Designing a minibinder against an ESAT-6-like protein

The target is an ESAT-6-like protein from Gryllotalpicola, possibly one domain of the full protein. The site runs along its two helices and the loop joining them, and mixes nonpolar and aromatic side chains with polar ones. The binder has 86 residues and also forms two helices joined by a loop.

Target sequence: MTTFQVDSTAVLDATRSAQATLEQLRGDAAHLTATLTALQGSWSGQAASAFQQVLAGWTATQRTIETQMGQLQQVLTSAAQQYQESELRNYQMFAAGL

Starting binder sequence: DDDKKIDKQLKKALKILKKIKKELKKIYKKLKKVLSGSGFSKKEQKYYLNLVKQIIILVDNIFKEFKKVIKLFKEERKAKKKAKKQ

Folding the sequences together gives this model.
Amino acid sequence: MTTFQVDSTAVLDATRSAQATLEQLRGDAAHLTATLTALQGSWSGQAASAFQQVLAGWTATQRTIETQMGQLQQVLTSAAQQYQESELRNYQMFAAGL
Amino acid sequence: DDDKKIDKQLKKALKILKKIKKELKKIYKKLKKVLSGSGFSKKEQKYYLNLVKQIIILVDNIFKEFKKVIKLFKEERKAKKKAKKQ
């Protein structure tokens, strides 16, 4: 077994797994926002006032996640493309050396 | 009654936040593995890993504040219960 075949499968699997985890994160972030929003206005007191700060902080964090998800998806796609191009180059060198 | 509903929803939100933290940690590890096998420079790898790390820090801060909310809510419930007893 050559290292190229094992490394190729592992990197591509890690890329697909990372992309799947990013989509899970998107769904869970939306679920958290919906859960916190449903709580908004249901209560009063010191705990409710502290909650409003948590909701504001989470809302800003969710926007950061959404913005940066595009960058992360792009870098994962670029990494897969670079690896595919390197694999093709190595294959062409191997075939020529035979 | 209403306090029970609020308590359940706060605990549900905390569980989702814990799940999000675990997902971010998984993304960090997987991204590190993908970038180390790529042609990206060390500077580029550090940049993209830092994006995830910054989000993890933000989530950790929200987690700390959320626990304070839960603690305050429990204290307010105890105060209500004591006042009702009188």

Every structure and binding outcome here is a computational prediction, and none comes from an assay. Each step makes one or more substitutions in the running best, initially the starting binder, and is compared with it. Substitutions are always in the binder, and residues of the target are identified as such.

1. Q: What happens when Y48->F and I62->L are made together in the binder's second helix? A: Predicted binding is greatly reduced, and both are dropped. Y48 lies against target V75, and I62 against target G57, W58 and T61. The variant cannot be placed reliably on the target, so its contacts are unknown. The substitutions look mild, removing a hydroxyl and moving a branch point, but either or both could be responsible.

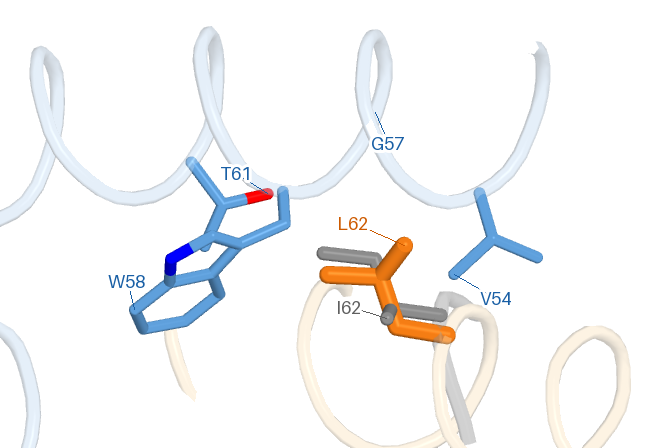
I62->L beside target V54, G57, W58 and T61, with the old side chain gray, the new one orange and the target's residues blue. Each close-up shows one of several predicted models, with close polar atoms joined by dashes; the text goes by what most predictions agree on, which may be fewer bonds.

2. Q: How does the binder fare with I16->A and K33->R in its first helix? A: It is predicted to bind far worse, and the running best stands. I16 covers target D28, H31 and L32, whereas K33 only grazes target A10 and A14. No dependable model of the new complex emerges. Losing the isoleucine's nonpolar bulk is a plausible cause, though the pair does not isolate it.

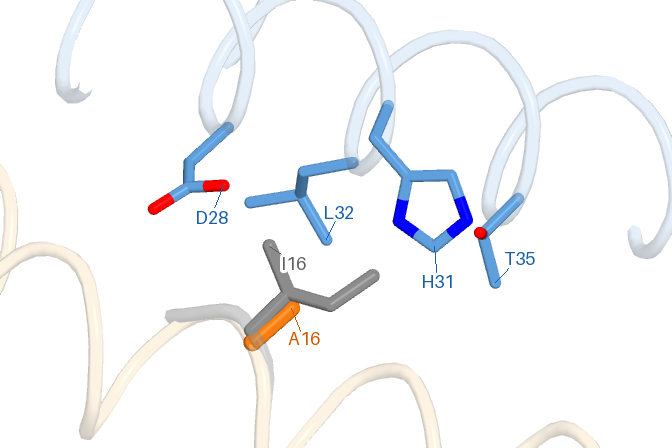
I16->A with target D28, H31, L32 and T35.

3. Q: What does E23->A do, midway along the first helix? A: Predicted affinity is lower, so E23 stays. The glutamate rests against target T21, Q24 and D28, bringing its negative charge close to that of the aspartate. Alanine removes the repulsion but only brushes target T21 and L25. Elsewhere, binder V34 gains a backbone hydrogen bond to target Y83, and binder V52 loses target L72. Relieving the charge apparently does not make up for the lost reach.

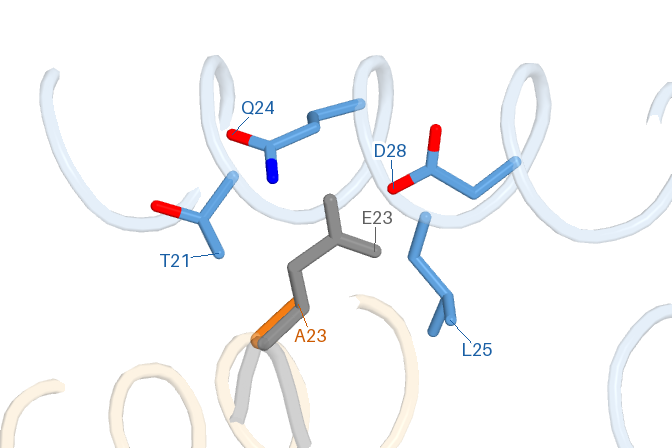
E23->A with target T21, Q24, L25 and D28.

4. Q: What follows from F73->A, late in the second helix? A: The variant is inferior by the score and is set aside. F73 leans on W43 in the target's loop, while alanine scarcely reaches target W43 or A47. Binder V52 also loses target L72, and binder E76 its packing on target A47. Binder F66 picks up target F51, and V34 a backbone bond to target Y83, but leaving the tryptophan less covered probably costs more.

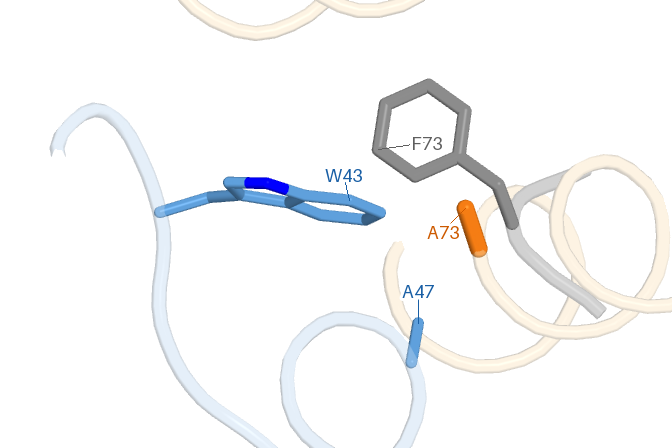
F73->A with target W43 and A47.

5. Q: And with F73->E at the same position? A: Predicted binding is essentially unchanged, and the running best keeps F73. Glutamate still lies against target W43, presumably through its methylene groups. Binder L17 gains target W58 and binder Y47 a hydrogen bond to target Q71, while binder K12 loses target T35. Taken with the alanine result, this suggests that reaching the tryptophan matters more here than having an aromatic ring.

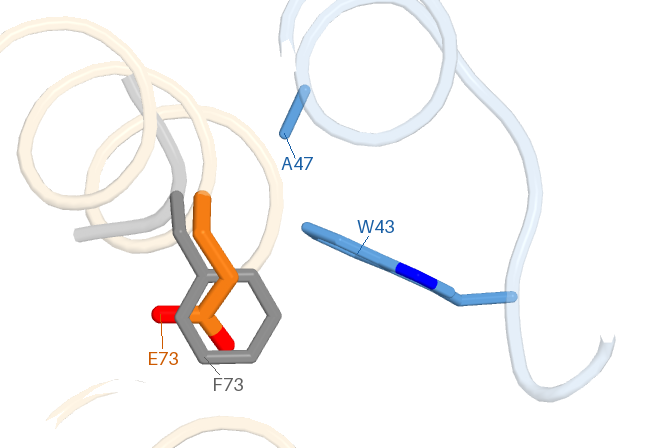
F73->E with target W43 and A47.

6. Q: What is the effect of I6->T, near the start of the first helix? A: Predicted affinity is much lower, and I6 is retained. The isoleucine sits against target L39 and W43, and with threonine the binder has no trustworthy placement. Threonine is also branched at its beta carbon, but it is smaller and carries a hydroxyl, which probably makes it a poor partner for two hydrophobic side chains.

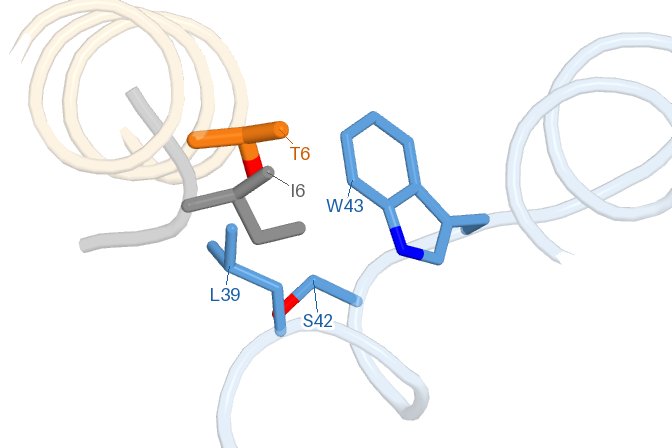
I6->T with target L39, S42 and W43.

7. Q: How does I16->R compare with the running best? A: It is far inferior by the score and is discarded. The isoleucine's contacts with target D28, H31 and L32 give way to an uncertain pose. Arginine could in principle pair with the aspartate, but nothing shows that it does. A compact nonpolar side chain seems to suit the spot beside target L32, which would also fit step 2.

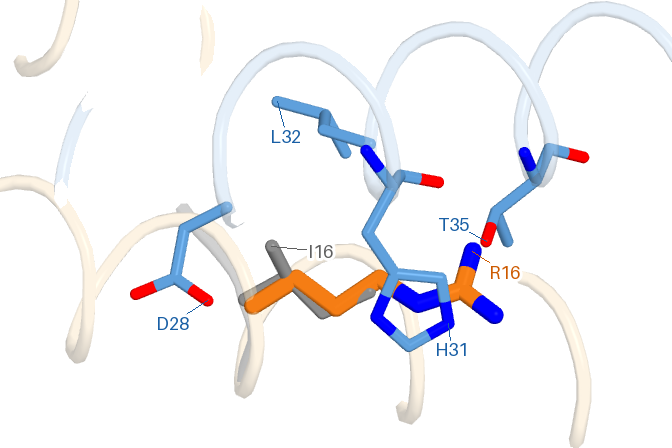
I16->R, laid onto the earlier design's pose, with target D28, H31, L32 and T35.

8. Q: What comes of combining I20->G in the first helix with E76->D in the second? A: The binder is predicted to bind much worse, and neither is kept. I20 nestles among target L25, D28, L32 and W58. E76 rests on target Q46 and A47 and hydrogen bonds to their backbone. Glycine removes a side chain and tends to destabilize helices, while aspartate has a shorter reach than glutamate. With no reliable pose, the two effects cannot be separated.

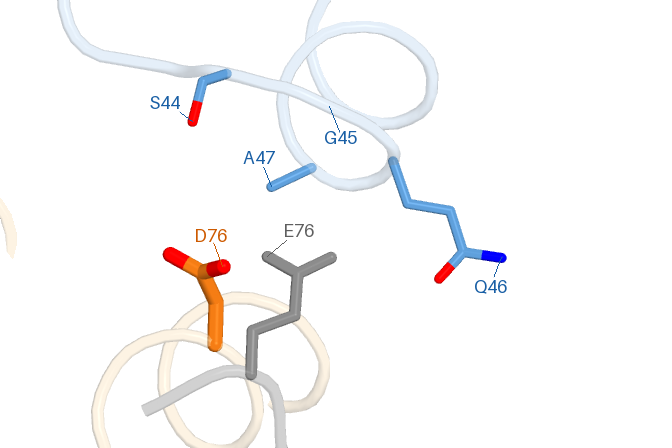
E76->D with target S44, G45, Q46 and A47.

9. Q: What about I27->N and V69->Y, again one in each helix? A: Predicted binding is sharply reduced, leaving the running best as it is. I27 meets target T21, L22 and L25, and V69 meets target W43, A50 and F51. The variant's position on the target is unresolved. Asparagine brings a polar amide to leucines, and tyrosine may be too large for the valine's space, so either could account for the result.

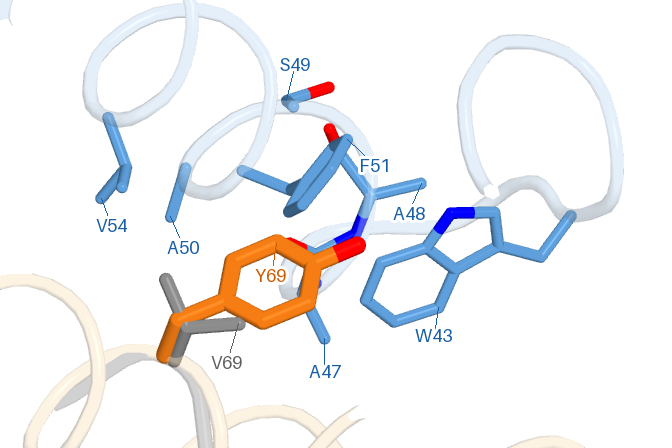
V69->Y, laid onto the earlier design's pose, with target W43, A47, A50, F51 and V54.

10. Q: What happens when I6->V accompanies F73->E? A: Predicted affinity is lower, and the pair is dropped. Where isoleucine touches target L39 and W43, valine touches target S42 and W43, and E73 again stays on the tryptophan. Binder L10 also loses target L39 and binder E76 its packing on target A47, while binder L58 gains target T64. Since F73->E alone is about neutral, the shorter valine and the poorer coverage of target L39 are the likelier cause.

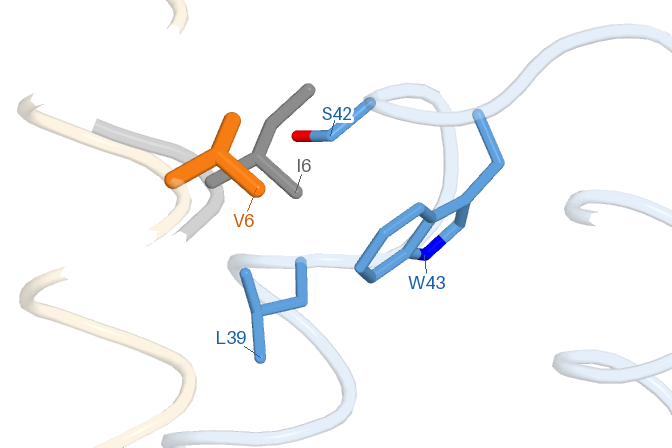
I6->V with target L39, S42 and W43.

11. Q: How does I6->F turn out? A: It is predicted to bind far worse, so isoleucine remains. No credible pose shows what replaces the contacts with target L39 and W43. Phenylalanine is hydrophobic, but also larger and flat. Together with threonine and valine, it suggests that this position depends on size and shape as well as nonpolar character.

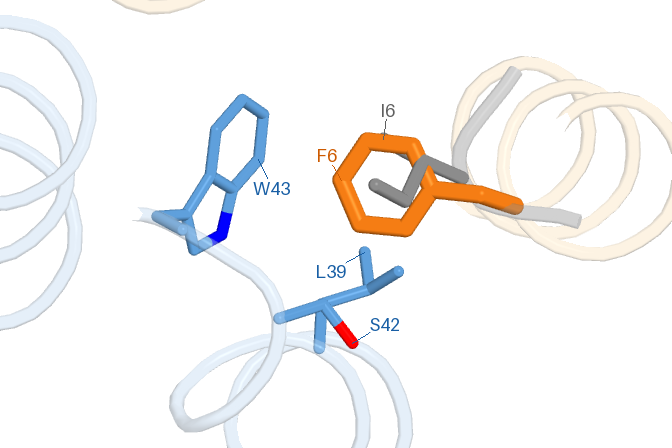
I6->F with target L39, S42 and W43.

12. Q: What do L35->F in the first helix and I55->M in the second do together? A: Predicted binding is improved, and this variant becomes the running best. L35 only skims target V75, and F35 makes no lasting contact with the target. M55 keeps the isoleucine's contacts with target I65 and Q68 and extends to target L72. Binder K33 settles onto target A10 and A14, and binder V34 gains a backbone hydrogen bond to target Y83. In exchange, binder I20 loses target W58, I27 loses target L25, and G39 loses its backbone bond to target Q82. The longer, flexible methionine may fit better, but F35 could act indirectly, and neither is tested alone.

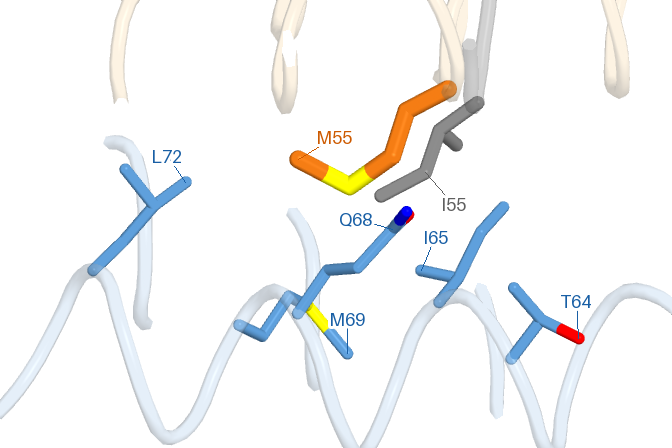
I55->M with target T64, I65, Q68, M69 and L72.

13. Q: What results from L51->T and E76->M, both in the second helix? A: The variant is inferior by the score, and neither substitution is carried forward. L51 spans target Q68 and Q71, but threonine reaches only the former. Methionine cannot reproduce the glutamate's hydrogen bonds to the backbone of target Q46 and A47, and it finds no stable contact. Other contacts shift too, with binder L10 losing target L39 and F51 and binder I20 regaining target W58. Both substituted positions give up contact, so either may contribute.

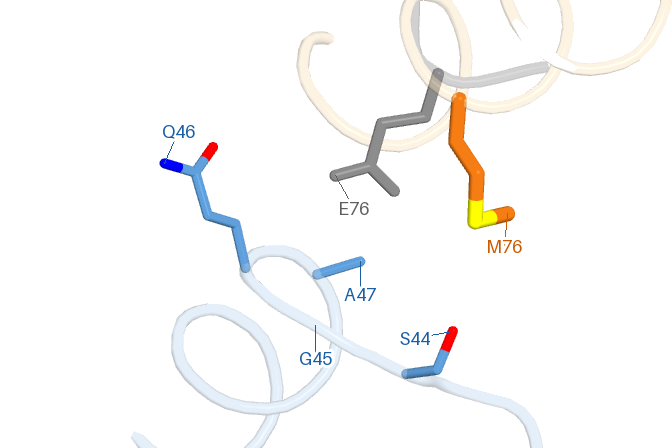
E76->M with target S44, G45, Q46 and A47.

14. Q: How does F40->M, in the binder's loop, affect the prediction? A: Predicted binding is reduced, and F40 stays. The ring lies across target V75 and A79, whereas methionine makes only glancing contact with the valine. Binder M55 also loses target L72. A broad, rigid ring probably covers these small nonpolar side chains more effectively than a flexible chain does.

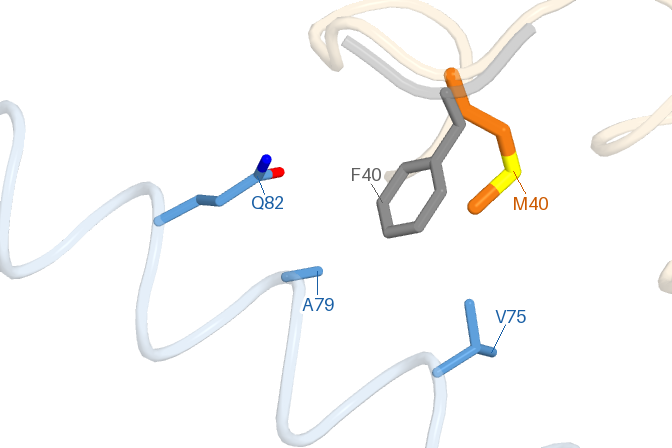
F40->M with target V75, A79 and Q82.

15. Q: What happens with I27->Y and K33->L in the first helix? A: Predicted affinity is far lower, and the running best is kept. In that design, I27 contacts target T21 and L22, and K33 contacts target A10 and A14. The variant yields no convincing complex. Tyrosine may crowd the isoleucine's space, but both positions have been changed only in pairs, so neither can be singled out.

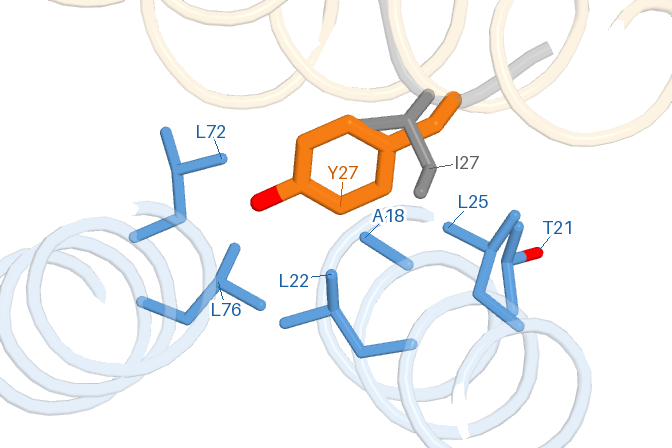
I27->Y with target A18, T21, L22, L25, L72 and L76.

16. Q: What is the outcome of E23->H? A: The variant is superior by the score and becomes the running best. By now E23 lies against target T21, Q24 and L25, still near the like charge of target D28. Histidine keeps the contact with target T21 and hydrogen bonds to target Q24 and D28. Binder K26 gains target T21, although binder K19 loses its salt bridge to target D28. Unlike alanine, histidine both removes the repulsion and supplies polar partners, which probably explains the gain.

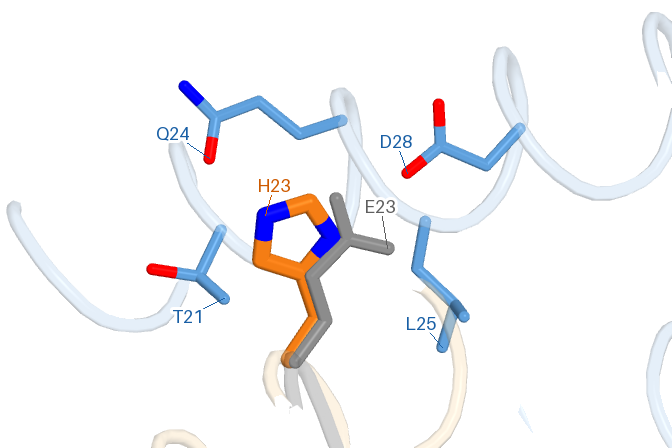
E23->H with target T21, Q24, L25 and D28.

17. Q: How do G37->K and S38->A fare, where the first helix meets the loop? A: Predicted binding is greatly reduced, and both are dropped. G37 hardly touches target V11 and Y83, while lysine packs against the valine. S38 makes a backbone hydrogen bond to target Y83, whereas alanine merely rests against it. Binder V34 loses its bond to that tyrosine as well, and binder K26 and K33 lose target T21 and A10, respectively. Binder K19 recovers its salt bridge, and L31 gains target L76. The pair may reshape the turn, since glycine allows backbone angles that lysine disfavors, but their separate roles are unknown.

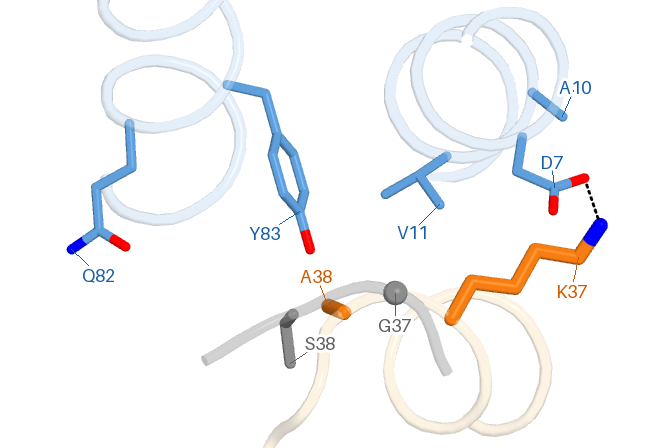
G37->K and S38->A with target D7, A10, V11, Q82 and Y83.

18. Q: What follows from A13->W with H23->N, both in the first helix? A: The binder is predicted to bind far worse, and the running best is unchanged. A13 is barely within reach of target L32 and L36. Tryptophan contacts target L32, T35, L36, L39, W43 and F51 and hydrogen bonds to target T35, but binder I6 and L10 lose target L39, and L10 also loses target F51. Asparagine keeps target T21 without the histidine's hydrogen bonds, while the salt bridge from binder K19 returns. The tryptophan may displace its neighbors, or the lost bonds may matter more. Either way, added contacts at one position do not guarantee a better prediction.

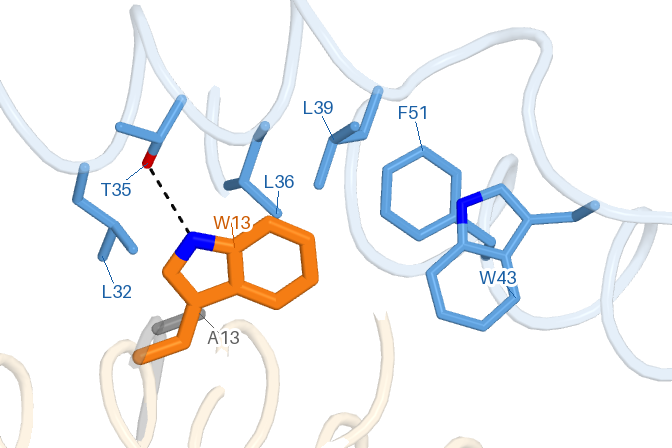
A13->W with target L32, T35, L36, L39, W43 and F51.

The best design overall comes from step 16 and carries E23->H, L35->F and I55->M. It is predicted to bind far better than the starting binder, and its interface is modelled with confidence.

Final binder sequence: DDDKKIDKQLKKALKILKKIKKHLKKIYKKLKKVFSGSGFSKKEQKYYLNLVKQMIILVDNIFKEFKKVIKLFKEERKAKKKAKKQ

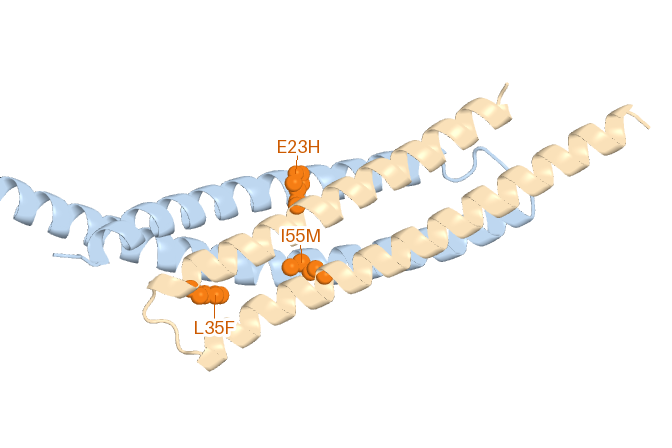
The whole final complex, with the target pale blue, the binder pale orange and the side chains that differ from the start as orange spheres.

The predictions favor a long strip of well-fitted nonpolar side chains on the binder. The clearest evidence is for isoleucine at position 6 against target L39 and W43, isoleucine at 16 against target L32, and phenylalanine at 40 over target V75 and A79. Position 73 appears to need enough length to reach target W43, which phenylalanine or glutamate provides. Binder I20, I27, Y48, L51, I62 and V69 also carry the interface and are best retained, although each is changed only in a pair. M55, facing target I65 and Q68, is favored together with F35.

Among polar contacts, the predictions favor histidine at binder position 23, bonding to target Q24 and D28. Less directly, they support glutamate at 76 against the backbone of target Q46 and A47, and the original G37 and S38 beside target Y83. They argue against an acidic side chain at 23, alanine at 23 or 73, arginine at 16, methionine at 40, and a smaller, more polar or bulkier replacement at 6. Large aromatics at 13, 27 and 69 also call for caution, since each appears only in a pair predicted to bind far worse.